Mutations in a helical minibinder against a DUF4783 domain-containing protein

The starting design is a 66-residue minibinder that lays two helices across a β-sheet of its target, a DUF4783 domain-containing protein from Bacteroidota. All structures and effects on binding described here are computed estimates, not measurements.

Target sequence: MISFGVRSVEAQTGDIVLSQIKSAILSADAAGLADQTLYSVEIGLFGVGRYYSKGQATLLLKSFFSDFPPEDFSVTGSTRTPGAWFVEGKYLSKSAEKPIRIYIRLRVSDGTWKVREFLVEESDG

Starting binder sequence: QNRRAELKAIIRRLFRMFQELMRKLREAGGGLNDPTVRIILAILEEALKRMIELYDREEEEEEEEQ

Modelled complex:
């Protein structure tokens, strides 16, 4: 007899994790984005970054998405090594005159890519 | 430690500068196909990857020290 769902959940690949991060950003899903962070994540919203718990990160990200509702997000560059992954993205919001630059650093933790840094900056163009 | 925070800031700045250089070269009409540009970018990317690997190892050591 073959049961549904017997297959092991495979460890997420980096491409899947990044896709989930992009989807969470585009849908303003603060909790979903915080689910992809380490237990302690550095967040900087137009300023100096500080470390937060997942719960604190959810609240900060919720406030950010409320102030700057996402209209688009795209990855503009990335560099990956076996243990660390640096991602730059362009974030568009009707509440901002210029694109917002987002820097995301991920690292491998327990076989899974997780967000360690999420830094938001104003872009020149 | 202060040194580690400085290293992280430098690496983030270098990553941003590399992405900006790539963008400017693309705007210059397909500069990524230029053999000289490709060599320069490969050197920069290799250097950035090595700095990222150093950064990652330093962070692992901090976590192990608890």
């Amino acid at each position: 007899m073959i049961s549904f769902g017997v297959r092991s959940v495979e460890a997420q690949t980096g491409d899947i994790v990044l896709s989930q991060i992009k989807s969470a950003i585009l849908s303003a899903d603060a909790a979903g984005l915080a689910d992809q962070t380490l237990y302690s994540v550095e967040i900087g919203l137009f300023g100096v970054g500080r470390y937060y718990s997942k719960g604190q990160a959810t609240l900060l990200l919720k406030s950010f998405f409320s102030d700057f509702p996402p209209e688009d997000f795209s990855v503009t560059g990335s560099t990956r090594t076996p243990g660390a992954w640096f991602v730059e993205g362009k974030y568009l919001s009707k509440s901002a005159e210029k694109p917002i630059r987002i820097y995301i650093r991920l690292r491998v933790s327990d076989g899974t890519w997780k967000v360690r840094e999420f830094l938001v900056e104003e872009s020149d163009g | 430690q202060n040194r580690r925070a400085e290293l992280k800031a430098i690496i983030r700045r270098l990553f941003r500068m590399f992405q900006e250089l790539m963008r400017k070269l693309r705007e210059a009409g397909g500069g990524l196909n230029d053999p000289t540009v490709r060599i320069i970018l490969a050197i920069l990317e290799e250097a950035l990857k090595r700095m990222i690997e150093l950064y990652d190892r330093e962070e692992e050591e901090e976590e192990e020290e608890q």

The binder's first helix rests I11, R12 and F15 on the region around target F86 and Y103. Its second helix runs past target T79 and T81 and presents D56, E59 and E63 to the target's arginines R105, R107 and R116. Each mutant is compared with the working design, the best one up to that point. Mutations always refer to the binder.

1. In the R12N+K49T mutant, predicted recognition of the target is much poorer than in the working design. On the first helix, R12 lies against target Y103 and L119 and forms a salt bridge with E117, while on the second, K49 touches target T79 and T81. The mutant cannot be placed reliably, but its shorter, neutral side chains plausibly lack the reach for these contacts.

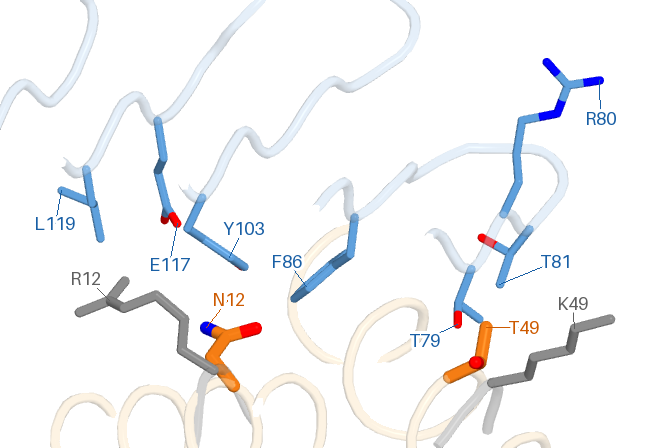
R12N+K49T overlaid on the earlier pose near target T79, T81, Y103 and E117, with old side chains gray, new ones orange and target residues blue. The close-ups each come from a single predicted structure, whose polar contacts are dashed; the description keeps to bonds found in a majority of the models.

2. With Q19N+Y55D, the binder is predicted to bind less tightly. Q19 touches target G77, and Y55 hydrogen-bonds to target R105 and E117. No dependable pose emerges, though aspartate would remove the ring lying against R105 and bring a negative charge near E117.

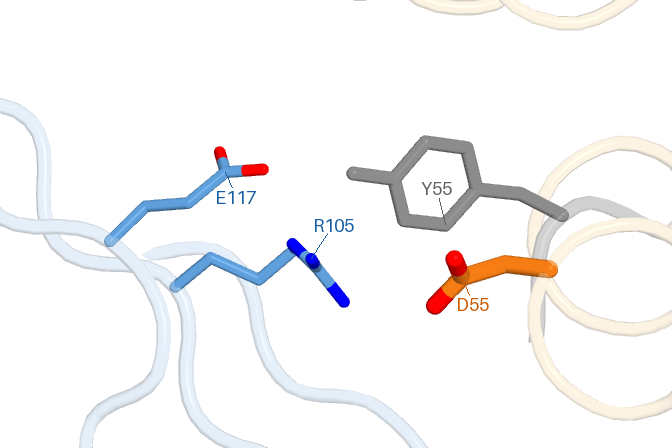
Y55D overlaid on the earlier pose, with target R105 and E117.

3. For K8I+F15L, the computed verdict is strongly unfavorable. K8 only grazes target Y51 and E117, whereas F15 covers a broad patch including S78, F86, E88 and Y103. The mutant's placement is uncertain, and the smaller leucine may leave that patch underfilled.

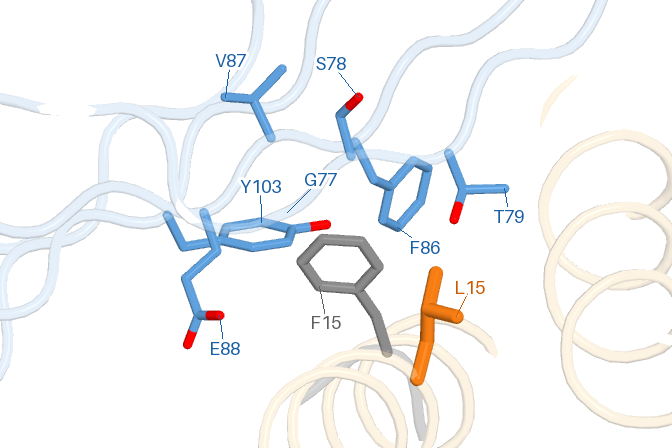
F15L overlaid on the earlier pose, with target S78, F86, E88 and Y103.

4. The expected effect of K49Q+D56E is weaker binding. K49 lies beside target T79 and T81, and D56 touches target A84 and pairs with R107. The mutations remove a positive charge and lengthen an acidic side chain, but without a trustworthy pose the contacts do not explain the loss.

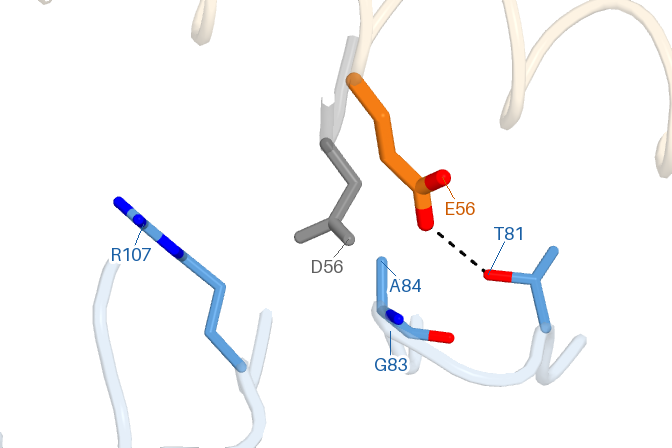
D56E with target T81, G83, A84 and R107.

5. Modelled recognition by L48G+E63D is poorer. On the second helix, L48 rests on target T79, and E63 forms salt bridges with target R107 and R116. The new arrangement is unresolved, but glycine may loosen the helix as well as remove packing, and aspartate may fall short of the arginines.

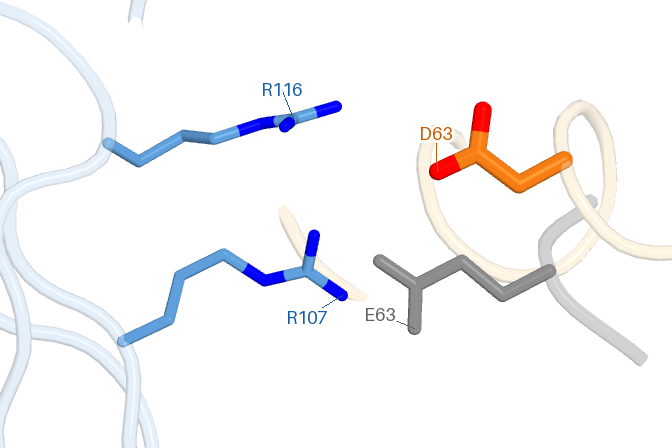
E63D with target R107 and R116.

6. With I52F+Y55H, the model suggests far looser binding and gives no reliable pose. I52 sits against target T79 and F86, where phenylalanine may be too bulky. Histidine probably cannot span the distance over which the Y55 hydroxyl reaches target R105 and E117.

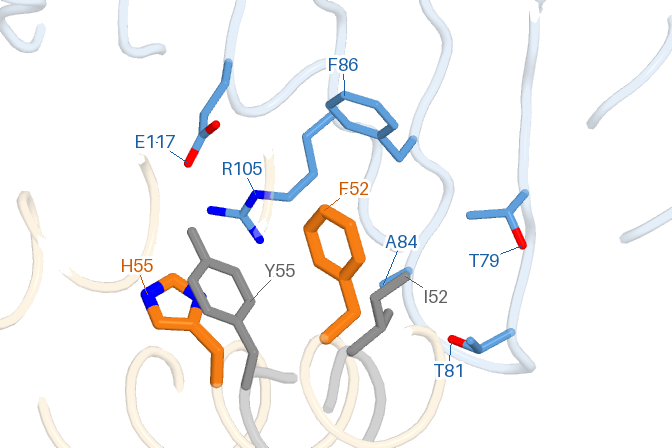
I52F+Y55H with target T79, F86, R105 and E117.

7. The predicted verdict on R12P+E53D is very unfavorable, and the complex is poorly defined. Proline removes the arginine that engages target Y103, L119 and E117 and, lacking a backbone amide hydrogen, probably disrupts the first helix. Aspartate also shortens the side chain touching target T81.

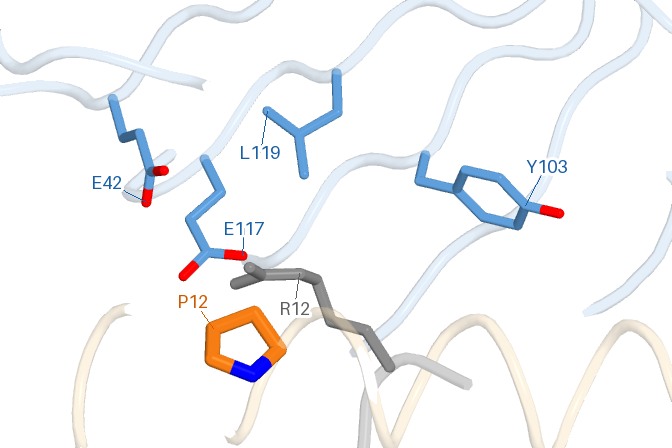
R12P with target Y103, E117 and L119.

8. K49Y+E53M is expected to make binding much weaker. Both original residues touch target T81, where a strand turns into a loop. No pose can be trusted, but this polar edge may suit flexible, charged side chains better than greasier ones.

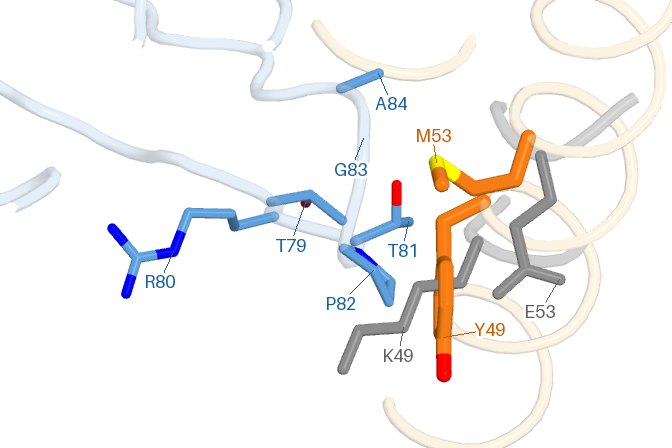
K49Y+E53M overlaid on the earlier pose, with target T79, T81 and P82.

9. In the K8N+Y55R mutant, computed recognition is far poorer. K8 has little contact to lose, so suspicion falls on Y55, whose hydrogen bonds tie it to target R105 and E117. Arginine there could repel R105, although the mutant's position is too uncertain to tell.

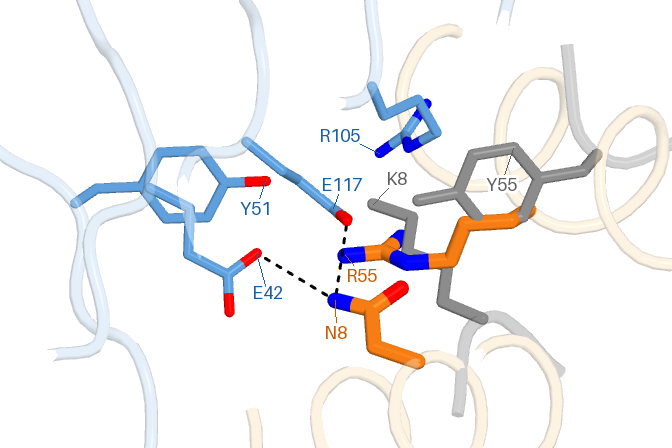
K8N+Y55R with target Y51, R105 and E117.

10. With K8F+I52A, the binder is predicted to bind far more tightly. Where K8 hardly met the target, F8 packs against F86, Y103, E117 and L119, while A52 keeps target F86 but gives up T79. Binder R4 gains a salt bridge to target E117, despite approaching the like-charged R105, and R12 now pairs with target E121. Binder F15, Q19 and K49 lose touch with V87, G77 and T79, respectively. The new ring plausibly covers exposed hydrophobic surface while alanine lets the helices settle, but their contributions cannot be separated. This becomes the working design.

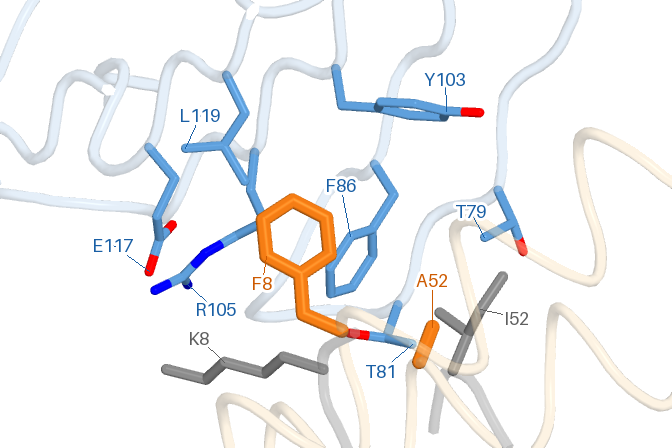
K8F+I52A with the old binder overlaid on the new pose, showing target T79, F86, Y103 and L119.

11. For R12Y+Q19A, the modelled verdict is strongly unfavorable, with no dependable pose. R12 now has a backbone-mediated hydrogen bond with target Y103 alongside its salt bridge to E121, and Q19 hydrogen-bonds to the backbone of target T76. Tyrosine lacks the charge and alanine the amide, so the first helix probably loses polar anchors.

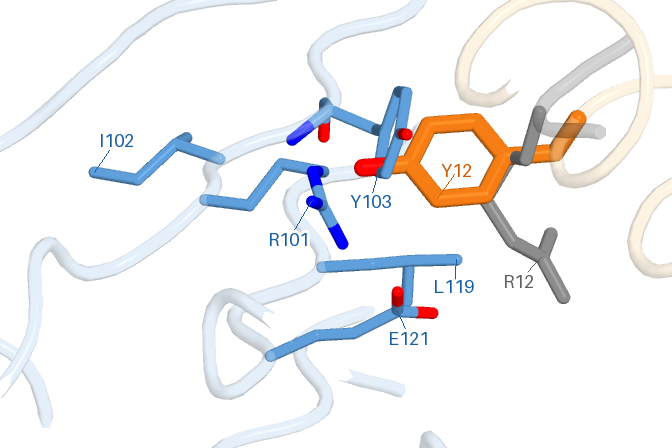
R12Y overlaid on the earlier pose, with target Y103, L119 and E121.

12. The computed effect of L48F+Y55W is much weaker binding. L48 touches target T79, while Y55 lies against target F86 and R105 and hydrogen-bonds to R105 and E117. The mutant's fit is unresolved, but the larger side chains may crowd the sheet, and tryptophan lacks the hydroxyl.

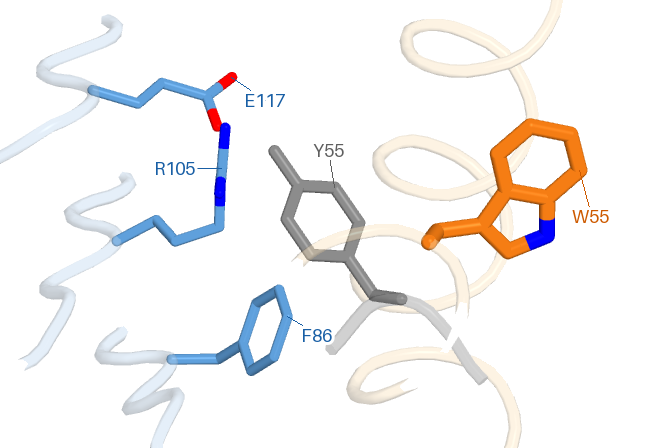
Y55W with target F86, R105 and E117.

13. Predicted recognition by I11A+E53L is much poorer, and its placement is unclear. Alanine trims the side chain that rests on target F86, perhaps opening a gap between binder F8 and F15. Leucine puts a nonpolar group where glutamate met target T81.

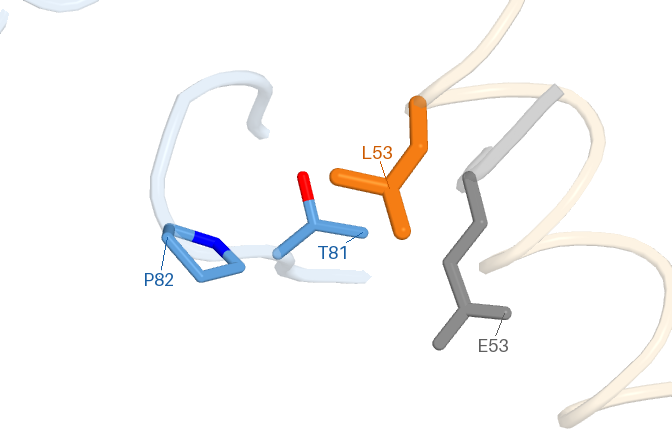
E53L with target T81 and P82.

14. With Q19N+A52S, the model points to far looser binding. N19 hydrogen-bonds to target E88 instead of the T76 backbone, and S52 still touches target F86. Binder D56 loses its hold on target G83, while D56 and E59 gain salt bridges to target R105 and R116, respectively. These gains apparently fail to offset the lost backbone bonds or the cost of a hydroxyl against an aromatic ring.

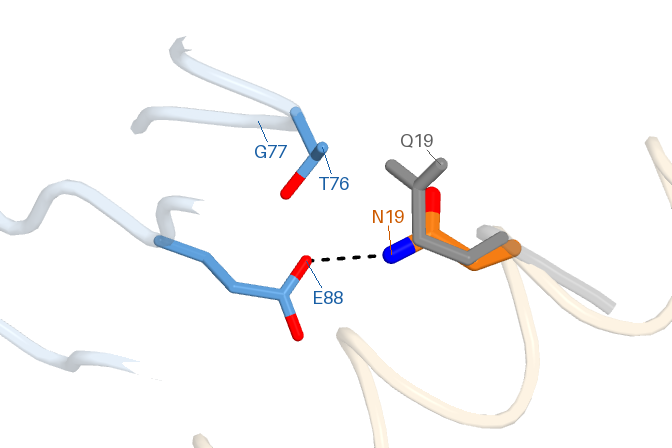
Q19N with target T76, G77 and E88.

15. The predicted verdict on Q1S+D56E is favorable. Position 1 has no lasting target contact before or after. E56 keeps the aspartate's hydrogen bonds to target T81 and the G83 backbone but leaves A84, so the contacts offer no clear explanation. Glutamate's greater helix propensity may help, although D56E also appears in the poorer mutant 4, with a different partner and background. Both mutations enter the working design.

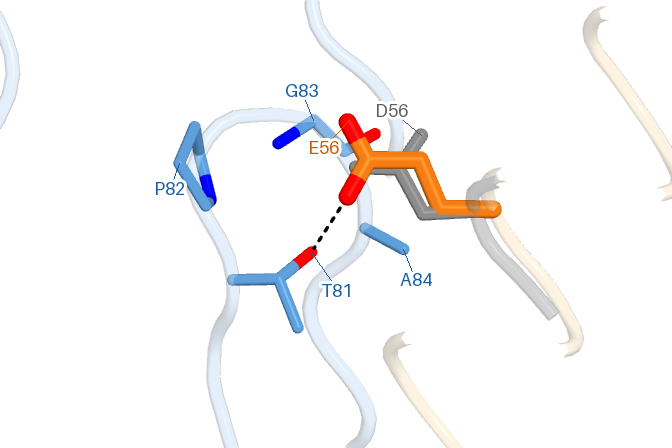
D56E with target T81, G83 and A84.

16. E53Y+Y55H is expected to weaken binding greatly and yields no reliable pose. Tyrosine brings bulk to the contact with target T81. Histidine may again be too short to replace Y55, which lies on target F86 and R105 and hydrogen-bonds to E117.

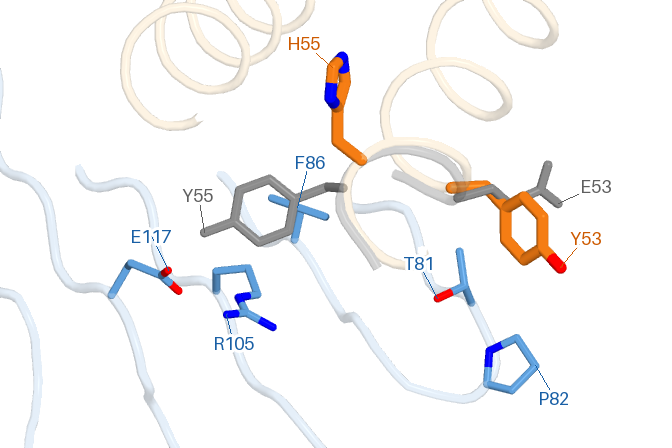
E53Y+Y55H overlaid on the earlier pose, with target T81, F86, R105 and E117.

17. In the Q19Y+E56A mutant, modelled recognition is far poorer. The binder shifts, and Y19 trades target T76 for packing on G77 and E88 and hydrogen bonds to T79 and the F86 backbone. A56 still touches target G83 but loses the hydrogen bonds to that loop. Binder R12 regains target E117 and F15 meets T79, but R4 loses E117 and F8 leaves F86. The new contacts thus seem to come at the expense of a better overall fit.

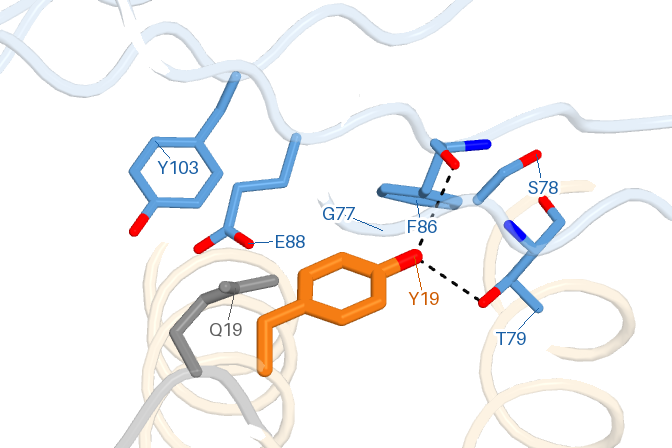
Q19Y with the old binder overlaid on the new pose, showing target G77, T79, F86 and E88.

The best design is mutant 15, which carries Q1S+K8F+I52A+D56E. It has a confidently modelled interface and is predicted to bind far better than the starting design.

Final binder sequence: SNRRAELFAIIRRLFRMFQELMRKLREAGGGLNDPTVRIILAILEEALKRMAELYEREEEEEEEEQ

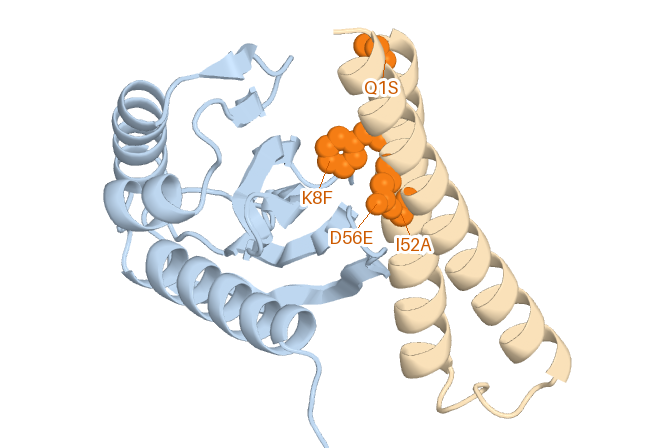
The final complex, with the target pale blue, the binder pale orange and side chains that differ from the start as orange spheres.

Because every mutant changes two positions, the preferences of individual residues remain inferences. The predictions favor a hydrophobic center over target F86, Y103 and L119, built from phenylalanines at binder positions 8 and 15, isoleucine at 11 and a small, nonpolar alanine at 52. Around it they favor arginine at 12 for target Y103 and E121, glutamine at 19 for the T76 backbone, tyrosine at 55 for R105 and E117, and glutamate at 56 for the T81–G83 loop. The acidic E59 and E63 complement the target's arginines, and leucine remains at 48 beside target T79.

The predictions disfavor mutants that shrink I11 or F15, replace R12, Q19 or Y55, put a bulky or polar residue at 52, make 49 and 53 greasier, or introduce proline or glycine into the helices. Extra contacts appear to be of little value if they displace the aromatic center or the hydrogen bonds to the target's backbone.